Edits to a nanobody against a DUF1659 protein

Our target is the DUF1659 domain-containing protein of Selenomonas ruminantium AB3002.

Target sequence: MAAVANGSTTELKLMVENGIGKSGQPLYATRSISGISPALTDDDAYDIGKDLASLQSHTLGSVKRINAYTLIEA

Starting nanobody, numbered straight along the chain: QVQLVESGGGLVQAGGSLRLSCAASGNIYSILGVGWYRQTPGSQRELVATILYEDGKYAGNTNYVDSVKGRFTISGDNAKNTVYLQMSSLKPEDTAVYYCNLRGFSGRSGSKYNYWGQGTQVTVSS

In silico complex, binder last:
């Protein structure tokens, strides 16, 4: 019995620095973007994060990419 | 293809007001936000104000350069795909060409995009 992927989606979690915590650590605001084409390159995913940070005049913390797909019987 | 058209510039006396408009047309998906920038001859473009696009609308996440805080307000009209810059208490130092910039990405192709308008001149006389 072989399983194959059927459909895939990409979600981005864009973390932008937004303030300083009590211990001096950066605080983050996170924006999630779902339903993106799996053809998105990692370079473009990171550039989306940079654009979001620049629109807020804040520093980009990180970009997380989550790929999901459904497994079905072949 | 997205097109941005700025309007509302002109000549105004110091202390006066203007409202700039940035109308977006074309196939617009997955907007991150819109910024207003300004430029004087011989200088780089300076960020003036930004507004984020979230949950299908221009939401209240705005940012301003210090020199315009309390005088300029950025807002959006989702139905018209238009972003505004309300400028009040104008000073001669605000004289510049004002550009709008739309940043986002295509969910279908998975690529980012960055569109600029043609600019509109704002001249503030003393």
């Amino acid at each position: 019995m072989a399983a194959v992927a059927n459909g895939s989606t990409t979600e981005l979690k864009l973390m932008v620095e937004n303030g300083i915590g009590k211990s001096g650590q950066p605080l983050y605001a996170t924006r999630s973007i779902s339903g993106i084409s799996p053809a998105l390159t990692d370079d473009d995913a990171y550039d989306i994060g940079k654009d979001l940070a620049s629109l807020q005049s804040h520093t980009l913390g990180s970009v997380k990419r989550i790929n999901a797909y459904t497994l079905i019987e072949a | 293809q997205v097109q941005l058209v700025e309007s509302g510039g002109g000549l105004v006396q110091a202390g006066g007001s203007l409202r700039l408009s940035c109308a977006a047309s074309g196939n617009i998906y997955s907007i991150l936000g819109v910024g207003w920038y300004r430029q004087t001859p011989g200088s780089q473009r300076e960020l003036v104000a930004t507004i984020l696009y979230e949950d299908g609308k221009y939401a209240g996440n705005t940012n301003y350069v210090d020199s315009v805080k309390g005088r300029f307000t950025i807002s959006g009209d989702n139905a018209k795909n238009t972003v505004y810059l309300q400028m009040s208490s104008l000073k001669p130092e605000d004289t510049a060409v004002y550009y709008c910039n739309l940043r986002g990405f295509s969910g279908r192709s998975g690529s980012k995009y960055n569109y600029w308008g043609q600019g509109t001149q704002v001249t503030v006389s003393s």

Every structure and outcome here is a computed prediction, and none comes from an experiment.

We begin with L32I, E54H, R103K and R108G in the binder, and the design ranks worse. Beforehand, L32 rests against the target's I48, R103 forms a salt bridge with its D51, the backbone of R108 hydrogen-bonds to its S37, and E54 grazes its R31. The variant cannot be placed reliably, so we cannot tell which contacts give way.

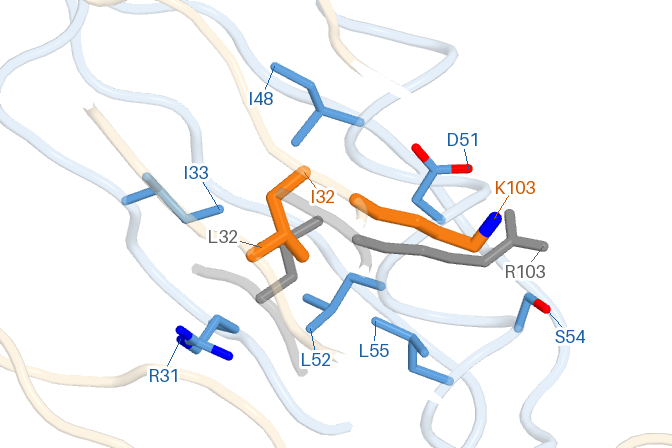
L32I and R103K near target I48, D51 and L55, with old side chains gray, new ones orange and target residues blue. Throughout, dashed lines are the polar contacts of just the one model drawn; the text follows the consensus of the predictions, so the two can differ.

Trial 2 makes G110R alone, and computed binding goes down. This CDR3 glycine skims the target's I36, S37, L40, T41 and D44. Arginine may be too bulky there, though its position is uncertain.

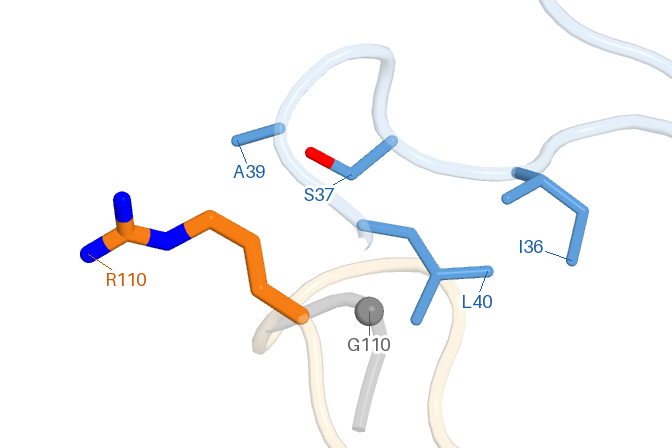
G110R beside target I36, S37 and L40.

With R103Y and Y113L, trial 3 is expected to be a weaker binder. Y113 only brushes the target's D51, while R103 pairs with its charge. Tyrosine cannot make that salt bridge, but we have no dependable structure and cannot separate the edits.

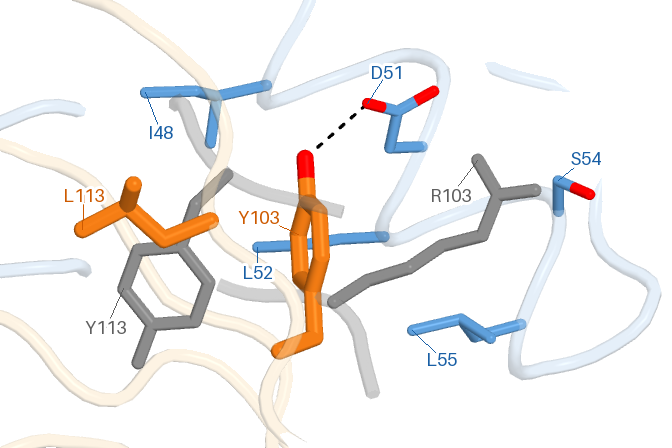
R103Y and Y113L near target D51 and L55.

Trial 4 pairs R103Q with F105Y and ranks far worse. F105 normally lies against the target's I33 and I48. Adding a hydroxyl to that greasy contact could hurt, as could removing the charge opposite target D51. The new contacts are unresolved.

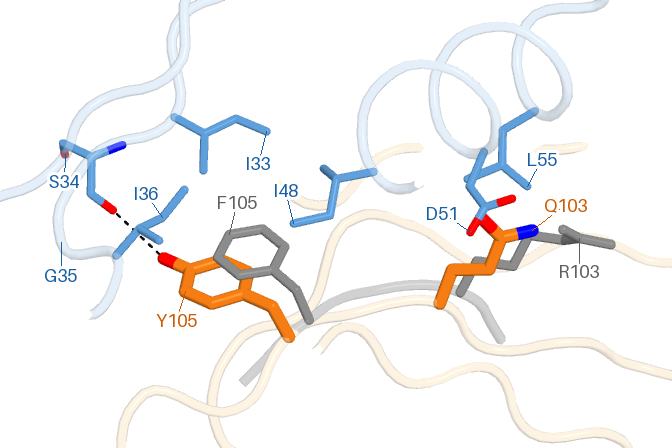
F105Y and R103Q with target I33, I48 and D51.

Next come G33A, Y53W, R103M and F105I, and computed binding hardly moves. The nanobody shifts: M103 meets the target's D51 and L52, I105 meets its I36 and I48, A33 brushes its L52 and L55, and W53 keeps the backbone bond to its R31. New hydrogen bonds to target Q56 may offset the losses, so the salt bridge looks dispensable here.

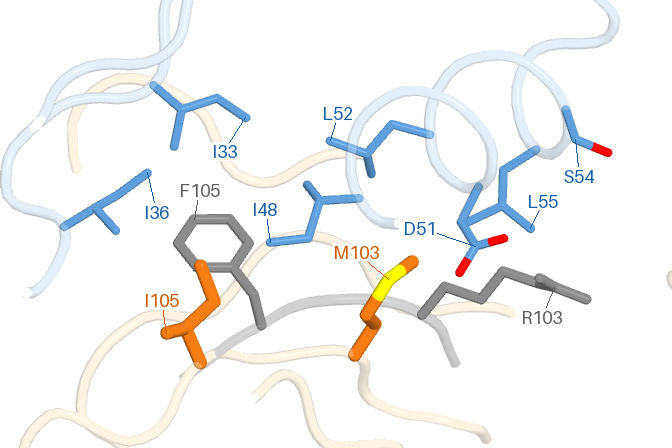
R103M and F105I among target I36, I48, D51 and L52.

Trial 6, L32Y with V34Y, is less likely to bind, by the model. The original side chains lie by the target's I48 and L55, respectively. Two large rings may crowd that surface, although no clear binding arrangement emerges.

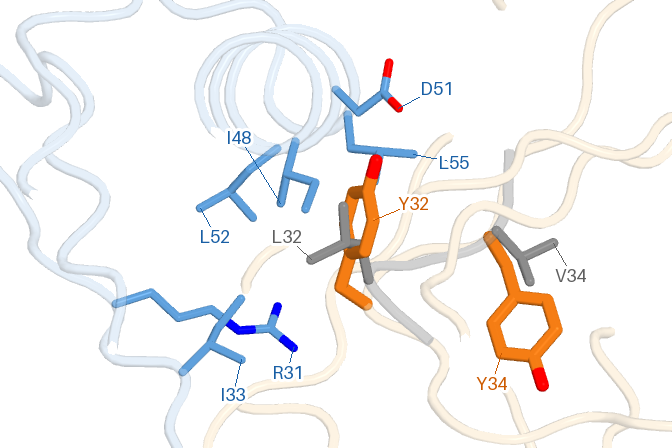
L32Y and V34Y overlaid on the earlier pose, near target I48 and L55.

Still working from the starting design, trial 7 tests R103K alone, and it ranks better. Lysine stays against the target's D51 and L55 without the salt bridge, while binder N63 moves its hydrogen bond from target S57 to the L55 backbone. These changes do not clearly explain the gain, but this becomes the best design so far.

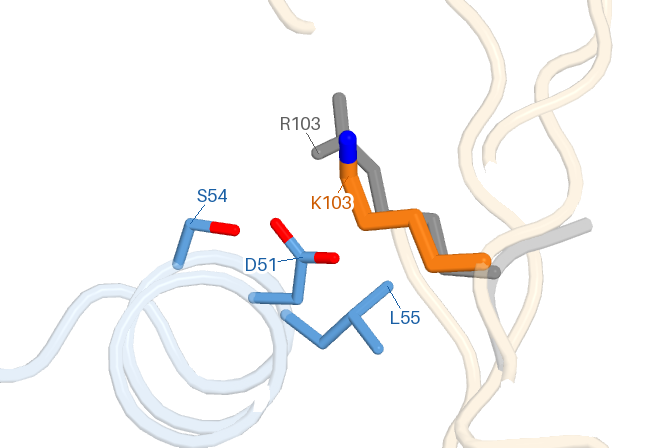
R103K beside target D51, S54 and L55.

Trial 8 adds G33A, Y53R and K112Y and restores arginine with K103R. The result is expected to be a stronger binder. Where K112 had a salt bridge to target D47, Y112 lies against target I48 and D51 and hydrogen-bonds to the latter, a plausible fit for a ring with a polar tip. R103 regains its salt bridge, R53 loses the backbone bond to target R31, and A33 makes only light contact. The nanobody also shifts, bringing its Y29 and S30 onto target G35. No single edit can take the credit, and all four carry forward.

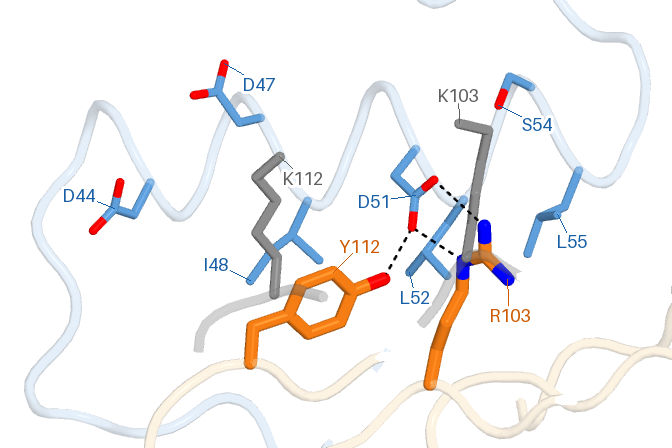
K112Y and K103R with target D47, I48 and D51.

R108S and S109G leave trial 9 about level with the best design so far. Serine gives up arginine's contacts with target S8 and P38, but G109 takes over the backbone bond to target S37, and binder E54 gains a salt bridge to target R31. These changes may cancel out. Neither edit is kept.

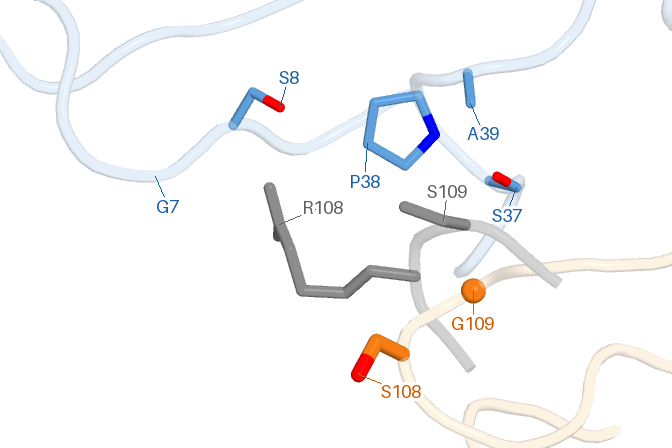
R108S and S109G near target S8, S37 and P38.

In trial 10, Y29L, L32I, G107P and Y112F send computed binding sharply down. Binder Y29 had covered target G35, and L32 had nestled among target I33, I36 and L52. Reshaping those contacts, stiffening CDR3 with proline or losing the Y112 hydroxyl could each matter, but the modelled complex is too uncertain to say.

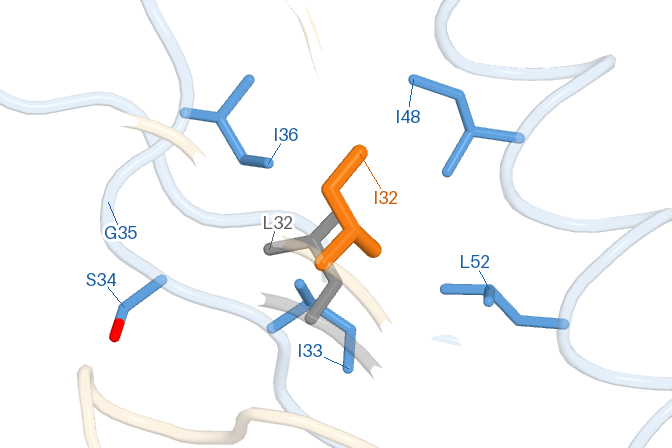
L32I among target I33, I36 and L52.

Trial 11 makes G110T, which ranks about the same and is set aside. Glycine grazed target S37. Threonine reaches target A39, while binder R108 loses its hydrogen bonds. So this position tolerates a small side chain, although arginine fared worse in the starting design.

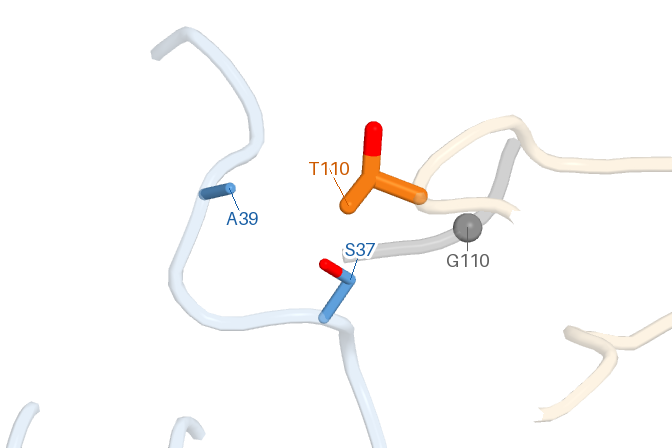
G110T beside target S37 and A39.

With S30D, L32H, T50E and D55R, trial 12 is far less likely to bind, by the model. Binder S30, T50 and D55 had hydrogen-bonded to the target backbone at G35, L55 and S32, respectively. We have no trustworthy new structure, but polar histidine and charged glutamate probably suit the hydrophobic surroundings of binder positions 32 and 50 poorly.

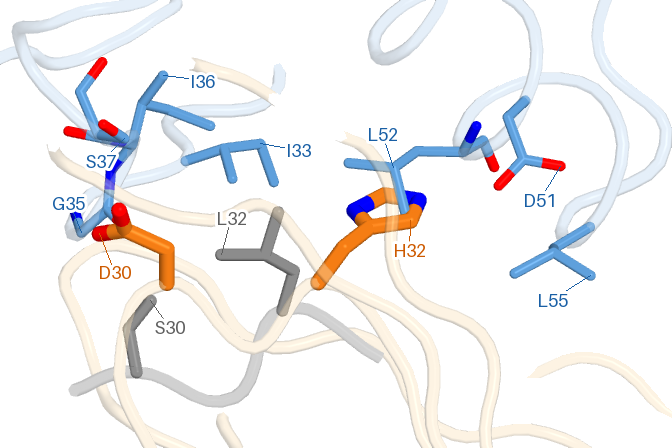
L32H and S30D overlaid on the earlier pose, near target I33, G35 and I36.

Trial 13 combines E54D and F105L, and it ranks much worse. D54 keeps its contact with target R31 and its bond to the S32 backbone. But where F105 spanned target I36, S37, L40 and I48, leucine holds only I36, and CDR1 loses contacts too. Reduced packing is a plausible cause, though isoleucine at 105 was tolerated with different companions in trial 5.

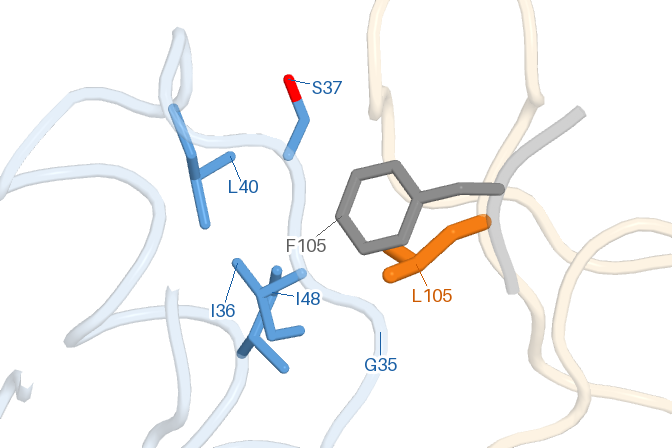
F105L with target I36, L40 and I48.

Now take S30P alone: computed binding falls. Proline still touches target G35 but cannot donate serine's hydrogen bond to that backbone, and neighboring binder Y29 loses its contact there. The bond, or the loop shape that serine allows, seems to matter.

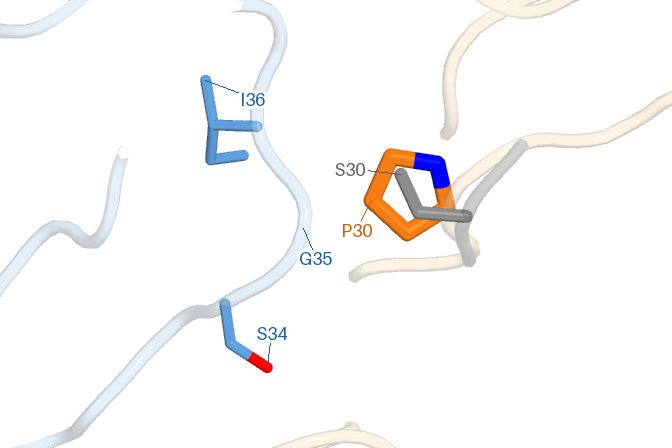
S30P beside target S34, G35 and I36.

Trial 15 brings E54A and S109G, and the ranking is essentially unchanged. Alanine gives up glutamate's packing on target R31 and S32 and its bond to the S32 backbone, apparently at little cost. Binder position 109 still only skims target S37 and A39. The pair is not kept.

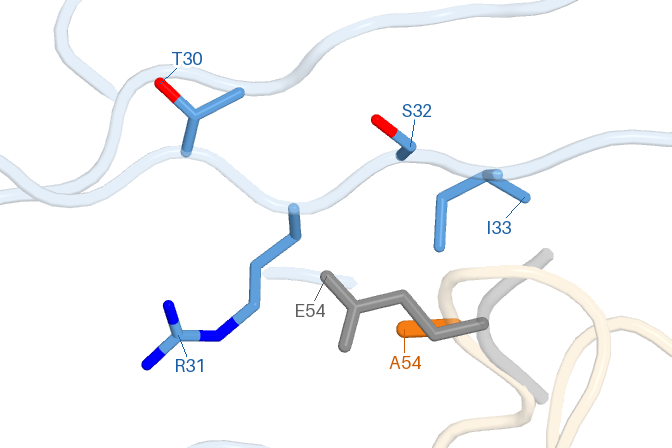
E54A near target R31, S32 and I33.

In trial 16, E54A comes with Y113E, and computed binding goes up. Alanine sheds the same contacts as before, and neither tyrosine nor glutamate at 113 touches the target steadily. Comparison with trial 15 points toward Y113E, but it is not tested alone, and the contacts do not explain the gain. Both edits carry forward.

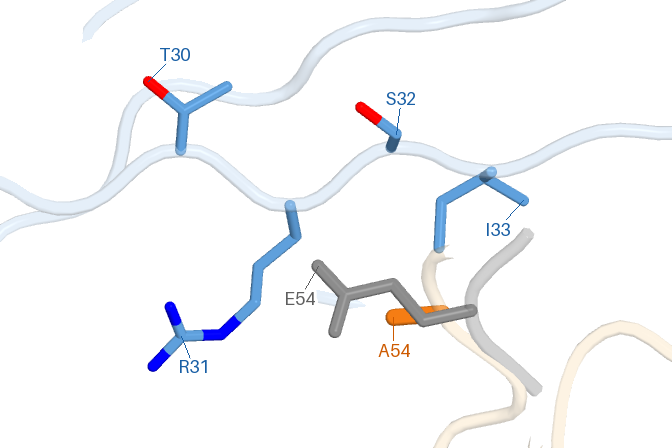
E54A alongside target T30, R31 and S32.

Trial 17 makes L32I, R108D, G110D and Y112S, and is expected to be a much weaker binder. Serine lacks the ring that Y112 lays on target I48 and D51, aspartate may not replace R108 at target S8, and L32I reshapes a hydrophobic contact. Without a reliable placement, these remain possibilities.

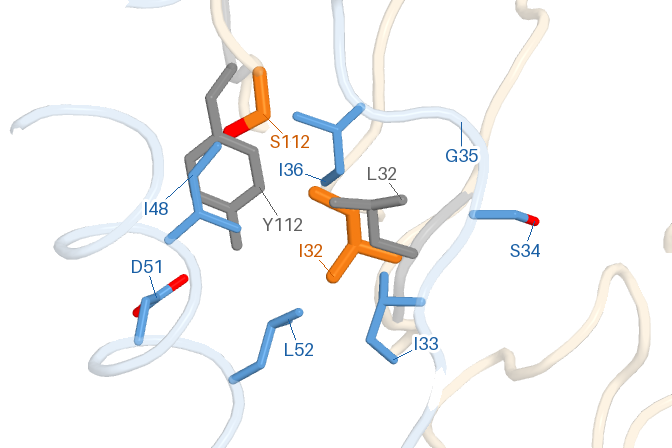
L32I and Y112S overlaid on the earlier pose, near target I33, I48 and D51.

Y29F, D55K, F105Y and Y112S make trial 18 rank far worse. The original residues engage target G35, S32, the patch around I48, and D51, respectively, and their replacements cannot be located with confidence. F105Y and Y112S each appeared in an earlier large drop, which casts suspicion on them without isolating either.

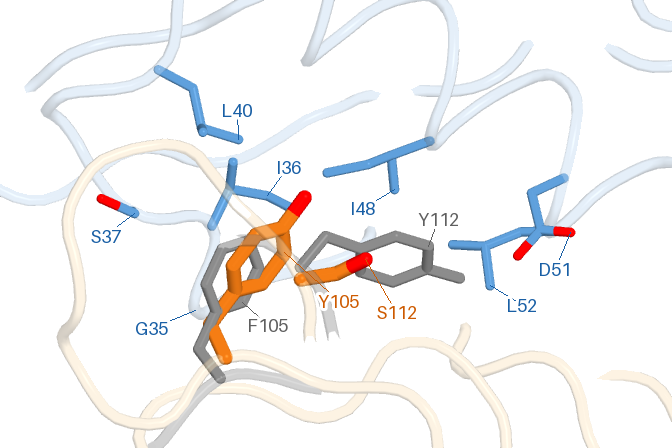
F105Y and Y112S overlaid on the earlier pose, near target I36, I48 and D51.

The best design overall comes from trial 16. It carries G33A, Y53R, E54A, K112Y and Y113E, ranks far better than the start, and has a confidently predicted interface.

Final sequence: QVQLVESGGGLVQAGGSLRLSCAASGNIYSILAVGWYRQTPGSQRELVATILRADGKYAGNTNYVDSVKGRFTISGDNAKNTVYLQMSSLKPEDTAVYYCNLRGFSGRSGSYENYWGQGTQVTVSS

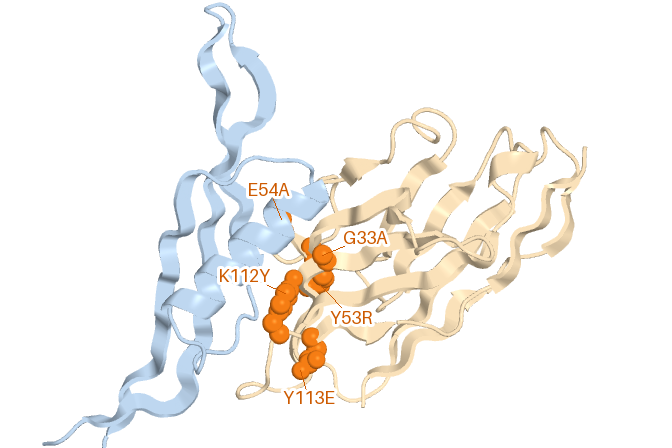
The final complex, with the target pale blue, the binder pale orange and side chains that differ from the start as orange spheres.

So what does this target want? The predictions favor hydrophobic cover for its I33, I36, L40, I48 and L52, supplied by leucine at binder position 32 and phenylalanine at 105. At target D51, they favor tyrosine at 112 and a long side chain at 103, where arginine and lysine both serve. Around this core, they favor hydrogen bonds from binder S30 to target G35, from the D55 backbone to target S32, and from binder T50, N61, T62 and N63 to the target's L55 through S57.

Binder positions 54, 108, 109 and 110 tolerate some small replacements. The predictions disfavor proline at 30 and, in the starting design, arginine at 110. They also disfavor replacing L32, putting tyrosine or leucine at 105, and trimming Y112, though those warnings all come from edits made in combination.